# Fitting a nanobody to a greasy, basic surface on an ABM domain

## The site and its chemistry

The target is an ABM domain-containing protein from Pseudonocardiaceae, and the binder is a 112-residue nanobody. The site poses a mixed problem. An oily patch built from F9, V11, F69 and M94 lies beside basic residues, chiefly R70, K83, K86 and R90, with H78 and E79 on the neighbouring helix. A binder must bury the oily part while giving the charged groups suitable partners.

Everything reported here, structures and outcomes alike, comes from computation; none of it has been measured. Numbering runs sequentially along each chain, so the nanobody positions do not follow a standard antibody scheme.

Target sequence: MTTTETGVFRVLLEIDIGDTPPSDFFAAWDRMAATAGRAPGILAQSLNAHTRETGRYFVVSEWDTPEDFRAFSAGEAHEELAKALKALGRTVSMTGMRQVRTSPPADPEERP

Starting nanobody: EVQLVESGGGLVQAGGSLRLSCVASGITIGGIPMAWYRQPPGNERDWVATIFSSSTSYADSVKGRFTVSRDNAKNTLYLQMNSLEPEDTATYYCWDELDNIWGQGTLVTVSS

Predicted starting complex, target first:
Amino acid sequence: MTTTETGVFRVLLEIDIGDTPPSDFFAAWDRMAATAGRAPGILAQSLNAHTRETGRYFVVSEWDTPEDFRAFSAGEAHEELAKALKALGRTVSMTGMRQVRTSPPADPEERP
Amino acid sequence: EVQLVESGGGLVQAGGSLRLSCVASGITIGGIPMAWYRQPPGNERDWVATIFSSSTSYADSVKGRFTVSRDNAKNTLYLQMNSLEPEDTATYYCWDELDNIWGQGTLVTVSS
């Protein structure tokens, strides 16, 4: 990886699971995450709950390139896992993003 | 070059059918949210249908008449439009939600 323009690509996926028990949704996401974790170009992934609204979740995934994400998404394994997730929640939105800045935390001794 | 190209529009009599195609090049559209929108003459773009993996949803005005589908092997999105009405007259666009990419549109004219 030699340039920031082709570096980290992130996908933000918002999901509303309605009245689905969160444990069923988490189990389905864990299966998708295990499969995605082996995909070419995957860097990281997380499932995040909205801090106040029950049933609202956000998946953040990080990839080397948008094409790596699109190739995974078009694959048979993703298709079958996406069907399982669809039964448990509604996709609200999906947005691609490219990292343009990052900042590590300050040294603990430099904090107020 | 990234492109979405719609085709299949034309003039059809009320009660007729058309199948629209949206061929993607330079990107893979399988597995991500894709949608059809339409813009009636002199009006705003209106949402028509969305597909994400195998999940579909439709505007109330087209339910039961229109069907969205996707062929991942051909990298193509489809809209089957049946029982067409004059109020379906519009330019129809396909949309890639991940990167906010629009096609150029295909004109559908439904005559009495």

In the starting model, the binder's L98 in CDR3 covers the oily patch, D96 and D99 form salt bridges with the target's R70, and E97 hydrogen-bonds to the backbone of M94. CDR1 lies along R70 and A74, while CDR2 reaches T91, M94 and K86. This design is the first template, the reference that each round modifies.

## CDR1 and CDR2 along the helices

The first round joins T28Q/S53R/S55Y. Once this variant is considered, binding to the target is expected to decrease sharply relative to the template. In the template, T28 makes a backbone hydrogen bond to R70, S53 only grazes E79 and A82, and S55 rests on K86. With the substitutions, the model finds no placement it can trust. R53 may suffer from adding positive charge near K83 and K86, but the three changes cannot be separated.

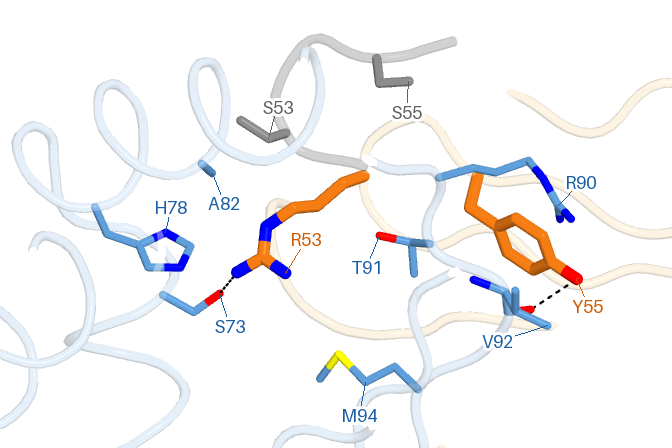
S53R and S55Y near target residues S73, H78, A82, R90, T91, V92 and M94, with the old side chains gray, the new ones orange and the target's residues blue. Only one of the repeated predictions is pictured each time, with dashes for its possible hydrogen bonds; only those that persist from model to model count as bonds in the text.

The next round takes the same template and makes I29E/S54W/E97I. With these in place, predicted binding is likely to be much poorer. I29 and S54 have only light contact with R70 and K83, whereas E97 hydrogen-bonds through its side chain to the backbone of M94. No reliable pose remains. Isoleucine cannot make that hydrogen bond, which is a plausible part of the loss, though the other two substitutions may contribute.

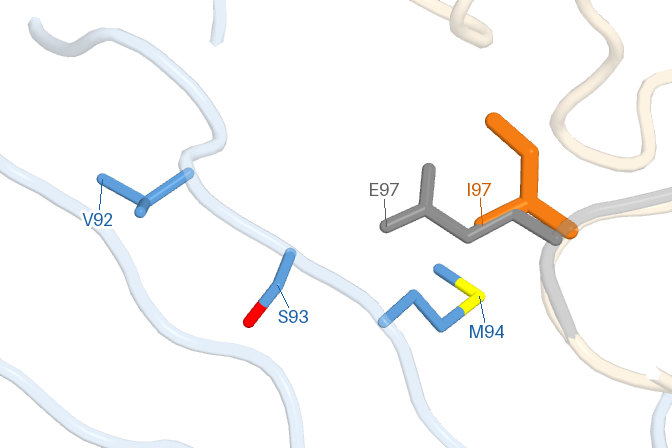
E97I laid onto the earlier design's pose, near target residues V92, S93 and M94.

## L98 and the oily patch

L98V is tested alone. Carrying it, the binder is, in relation to the template, severely impaired in predicted binding. L98 touches F9, V11, F69, R70, M94 and G96, and its backbone pairs with that of G96. Valine is still oily but smaller, so it probably fills the patch less well. The pose is no longer dependable, and here the single substitution accounts for the whole predicted drop.

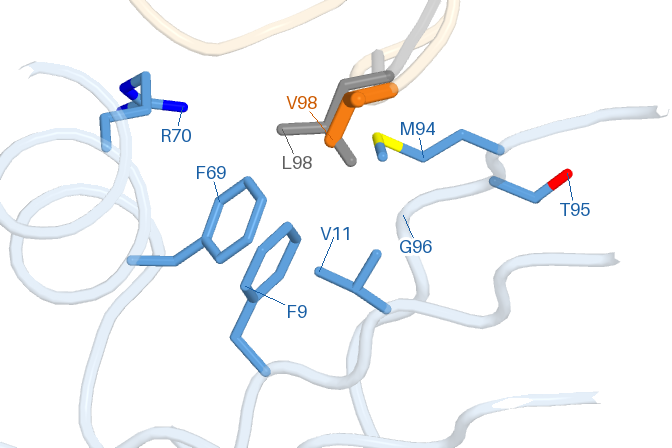
L98V near target residues F9, V11, F69, R70, M94, T95 and G96.

The same substitution returns in I27V/G31Y/L98V. Once this variant is considered, binding is again expected to decrease greatly relative to the template. I27 packs against R70, and G31 sits lightly by S73 and H78. The model cannot place the complex with confidence. L98V was costly by itself, so it may explain much of this result; what I27V and G31Y add is unknown.

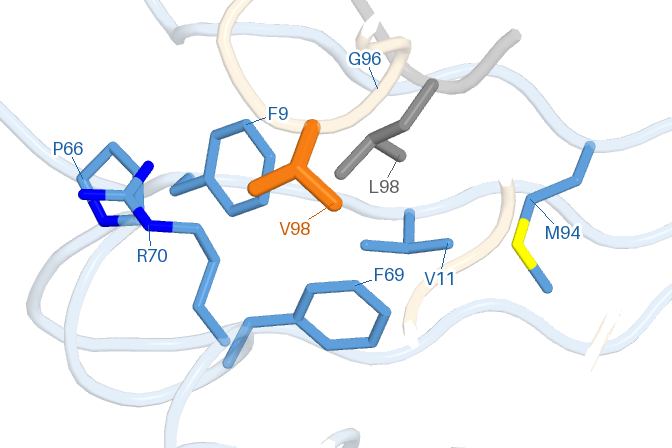
L98V, from the triple variant, near target residues F9, V11, P66, F69, R70 and M94.

## Position 52 and the approach to K86

The round G30S/F52V/D99K changes all three CDRs. If it is made, binding to the target is likely to be far poorer than the template's. G30 shares a backbone hydrogen bond with A74, F52 packs on T91 and M94, and D99 forms a salt bridge with R70. None of this survives in a trustworthy pose. K99 would set a positive charge against R70, a likely source of repulsion, but the separate costs are not resolved.

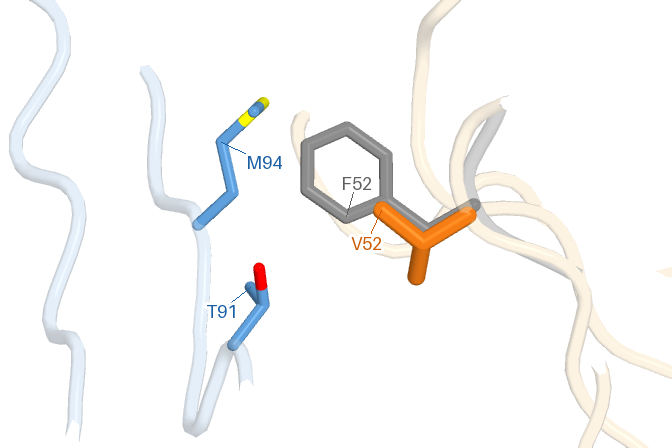
F52V laid onto the earlier design's pose, near target residues T91 and M94.

With S55N/I101G, the binder is predicted to be much impaired in binding compared with the template. S55 packs on K86, and I101 only brushes R70. The variant gives no settled pose. Glycine removes the I101 side chain and may loosen the loop, but these modest contacts do not explain so large a drop.

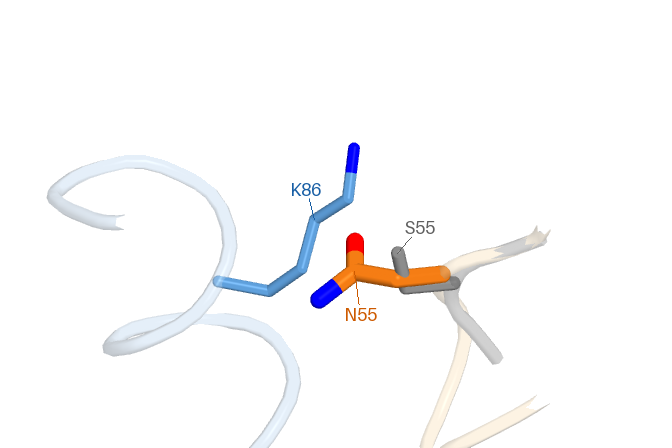
S55N laid onto the earlier design's pose, near target residue K86.

F52D is a lone substitution in CDR2. Once it is considered, binding is expected to increase relative to the template. F52 had packed on T91 and M94; D52 instead forms a salt bridge with K86, packs against it and hydrogen-bonds to T91, while S55 gives up its own contact with K86. An acidic group suits a lysine, which probably outweighs the lost oily contact. F52D is carried forward, and the new template has D52.

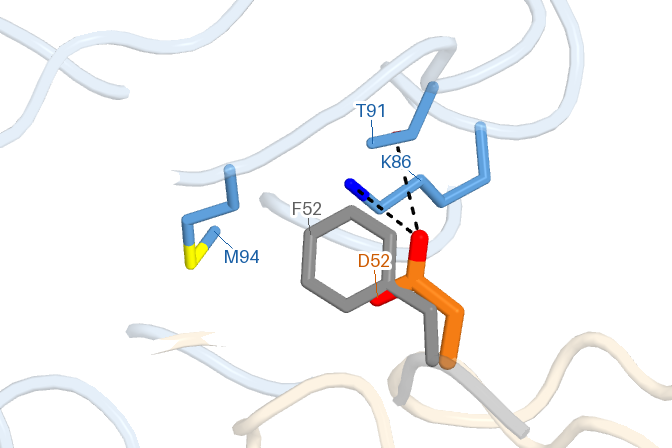
F52D near target residues K86, T91 and M94.

## CDR1 over F69, R70 and A74

G30A/I32M/P33R is built on that template. If it is made, binding is likely to be better, again by prediction. A30 packs on A74 where G30 had a backbone hydrogen bond, M32 keeps the contacts of I32 with F69 and R70, and R33 packs on T91 where P33 had packed on M94. The small methyl of A30 may suit A74, but the gain belongs to the trio as a group. All three enter the template.

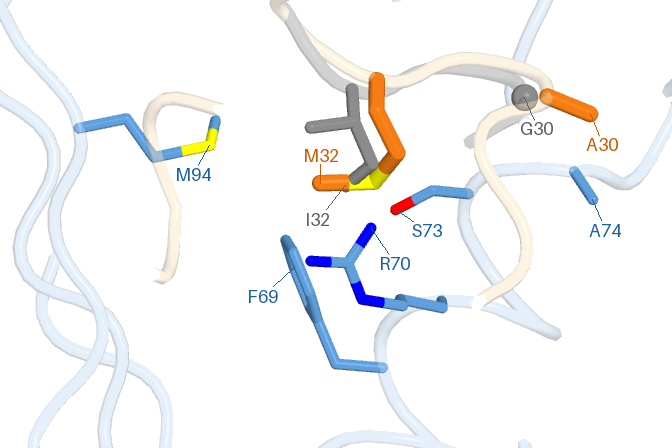
G30A and I32M near target residues F69, R70, S73, A74 and M94.

Next comes I27T/S55G. Carrying this pair, the binder is, in relation to the template, greatly impaired in predicted binding. I27 packs on R70, while S55 now has only slight contact with K86. The complex loses its confident placement. Threonine is less oily than isoleucine, which may weaken the packing, though the share due to S55G is not known.

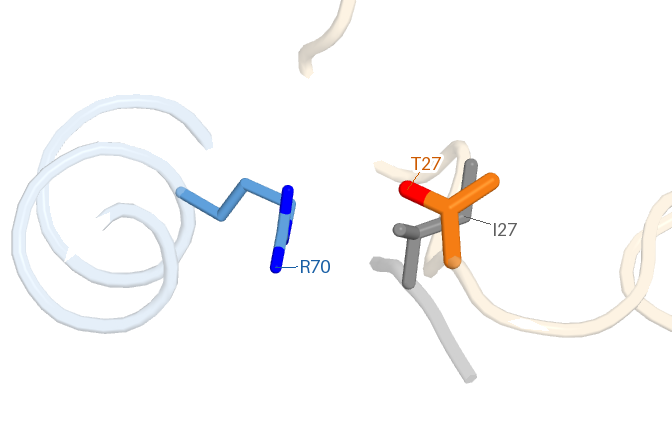
I27T near target residue R70.

The round I29P/A30L/D96W follows, from the same template. Binding is expected to decrease strongly relative to it. I29 lies loosely near R70, A30 packs on A74, and D96 forms a salt bridge with R70. The model offers no firm pose for the variant. Tryptophan has no negative charge with which to answer R70, a probable contributor, but the bulkier L30 or the proline could matter as well.

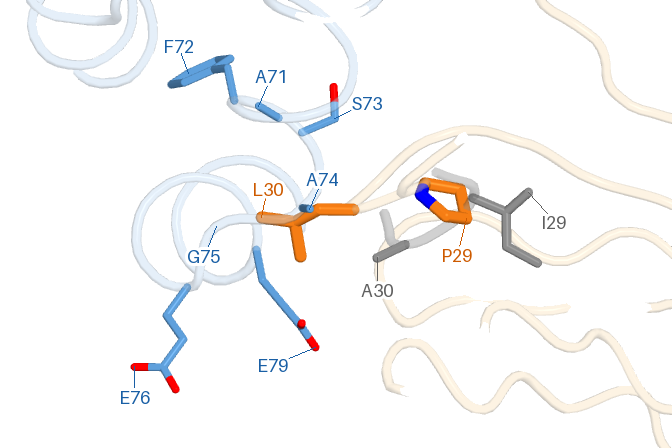
I29P and A30L laid onto the earlier design's pose, near target residues A71, F72, S73, A74, G75, E76 and E79.

M32A/R33N alters two neighbours. With both made, predicted binding is likely to be far poorer than the template's. M32 covers F69 and R70, and R33 packs on T91. These contacts cannot be confirmed in the variant, whose pose is unreliable. Both replacements are smaller and probably bury less surface, although the pair does not show which one matters more.

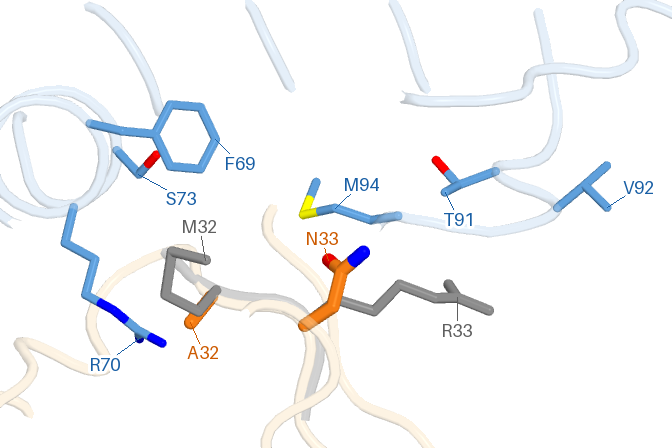
M32A and R33N laid onto the earlier design's pose, near target residues F69, R70, S73, T91, V92 and M94.

T28N/D99N ends this run of CDR1 changes. Carrying it, the binder is predicted to be much impaired in binding relative to the template. T28 makes its hydrogen bond to R70 through the backbone, and D99 forms a salt bridge with R70 and packs on M1. No credible pose is found. Asparagine is close to aspartate in size but neutral, so the missing charge is a reasonable suspect, with T28N a possible accomplice.

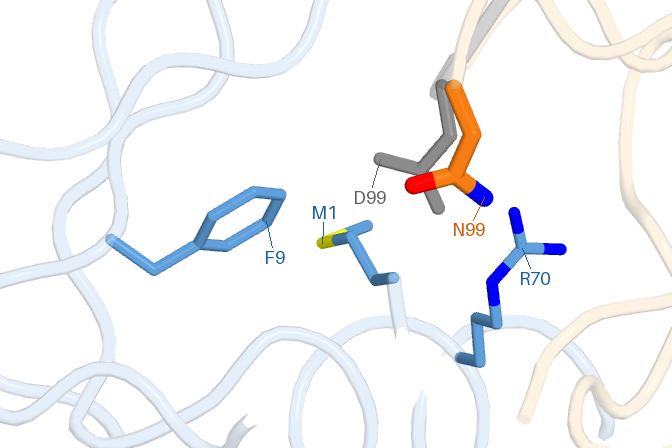
D99N laid onto the earlier design's pose, near target residues M1, F9 and R70.

## CDR2 and R33 between H78 and V92

S53G/S55T changes two small residues. Once this variant is considered, binding is expected to increase relative to the template. S53 had packed on K86; G53 only skims H78, E79 and A82. T55 packs on A82, K83 and K86, where S55 had little contact. D52 loses its salt bridge with K86, yet G31 gains a backbone hydrogen bond to H78, and R33 now packs on M94. Threonine's extra methyl may help, but the two substitutions are not separated. Both are kept in the template.

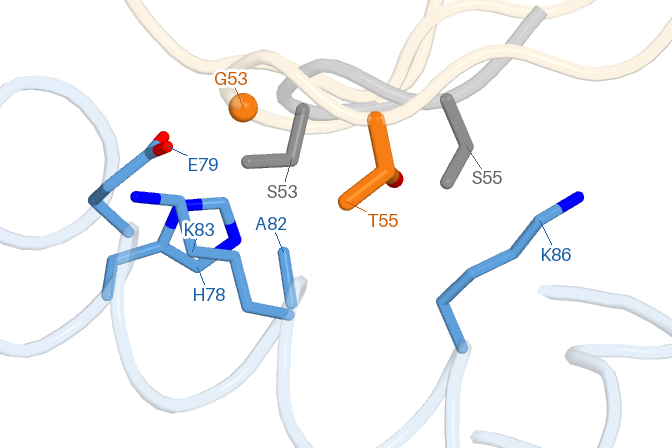
S53G and S55T near target residues H78, E79, A82, K83 and K86.

R33L is a single change. If it is made, predicted binding to the target is likely to be much poorer. R33 packs on T91 and M94, and its side chain hydrogen-bonds to the backbone of T91. With leucine, the pose cannot be trusted. Leucine is oily enough to pack but cannot form the hydrogen bond, a likely reason for the loss.

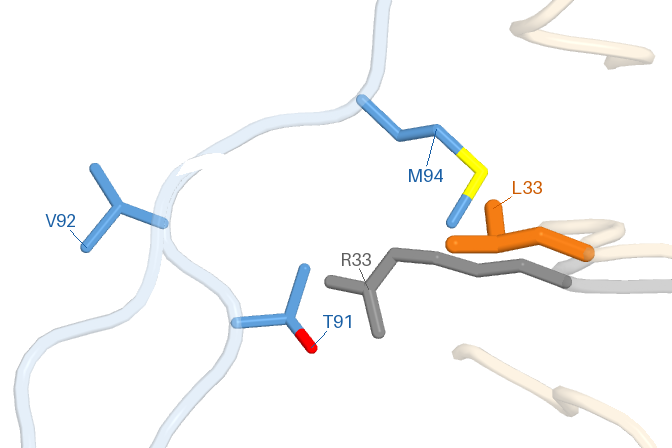
R33L near target residues T91, V92 and M94.

D52W/S57W brings two tryptophans into CDR2. Carrying them, the binder is, in relation to the template, improved in predicted binding. D52 had kept only a hydrogen bond to H78; W52 packs on H78, L81, A82, V92 and M94. S57 barely met K86, whereas W57 packs on K86 and T91 and hydrogen-bonds to the backbone of R90. R33 shifts to hydrogen bonds with T91 and the backbone of V92. Broad aromatic surface probably suits this stretch, though the pair shares the credit. Both tryptophans join the template.

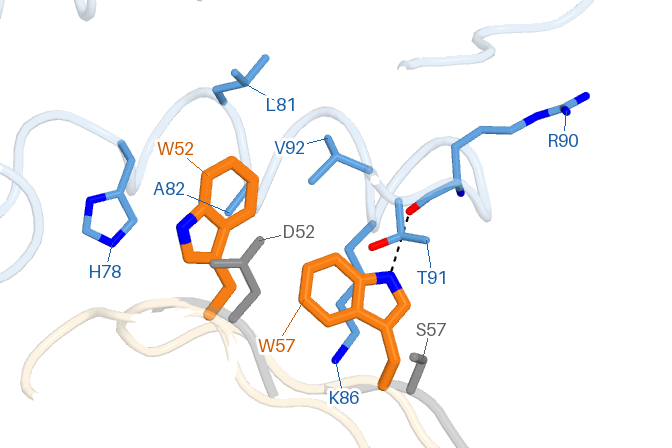
D52W and S57W near target residues H78, L81, A82, K86, R90, T91 and V92.

Last, G53Y/S54Q/D99I is tried on that template. Binding is expected to decrease greatly relative to it. This time the contacts are readable: Y53 hydrogen-bonds to H78 and the backbone of S73 and packs on E79 and A82. Q54 keeps a side-chain hydrogen bond to E79 but loses the backbone one, and I99 packs on F9 in place of the salt bridge between D99 and R70. Leaving R70's charge without that partner may outweigh the new contacts, but the combination cannot prove it.

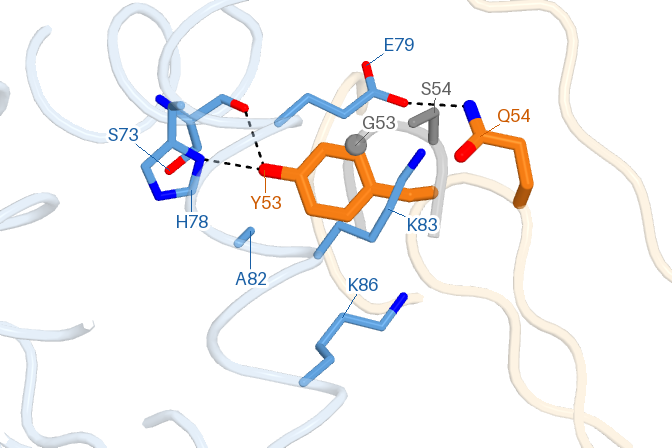
G53Y and S54Q near target residues S73, H78, E79, A82, K83 and K86.

The best design overall is therefore the D52W/S57W variant, predicted to bind far better than the starting nanobody.

Final nanobody: EVQLVESGGGLVQAGGSLRLSCVASGITIAGMRMAWYRQPPGNERDWVATIWGSTTWYADSVKGRFTVSRDNAKNTLYLQMNSLEPEDTATYYCWDELDNIWGQGTLVTVSS

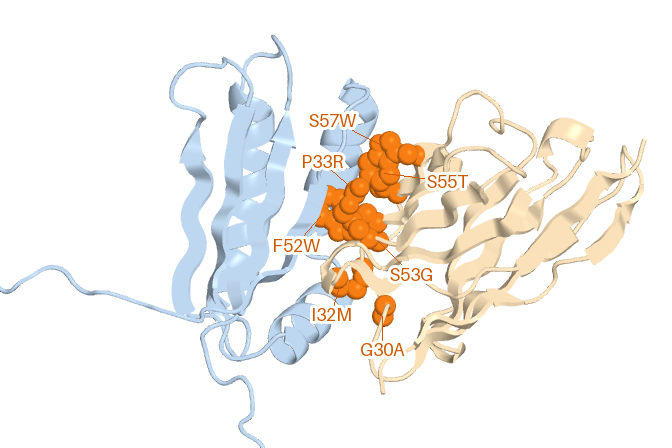
The whole final complex, with the target pale blue, the binder pale orange and the side chains that differ from the start as orange spheres.

## What this target wants from a binder

The predictions favor a leucine at binder position 98, over F9, V11, F69 and M94; valine alone was enough to cost a great deal. Beside it, they favor acidic residues at 96 and 99 facing the target's R70. Lysine, asparagine and isoleucine at 99, and tryptophan at 96, all appeared in much weaker variants, though always with other changes. E97 is best kept for its hydrogen bond to the backbone of M94, with the same caution.

In CDR1, the favored set is a small alanine at 30 against A74, methionine at 32 over F69 and R70, and arginine at 33 near T91, V92 and M94. Only the arginine has a test of its own, where leucine fared much worse.

In CDR2, aspartate at 52 beat phenylalanine by itself, and tryptophan at 52 did better still when paired with tryptophan at 57. Broad aromatic side chains that also reach K86 and the R90 backbone therefore look favorable. Glycine at 53 and threonine at 55 came as a successful pair, while bulkier residues at 53 appeared only in losing combinations.

What to avoid, on these predictions, is shrinking L98, trading R33 for a purely oily side chain, or leaving R70 without its acidic partners. New contacts elsewhere did not rescue the variant that lost D99.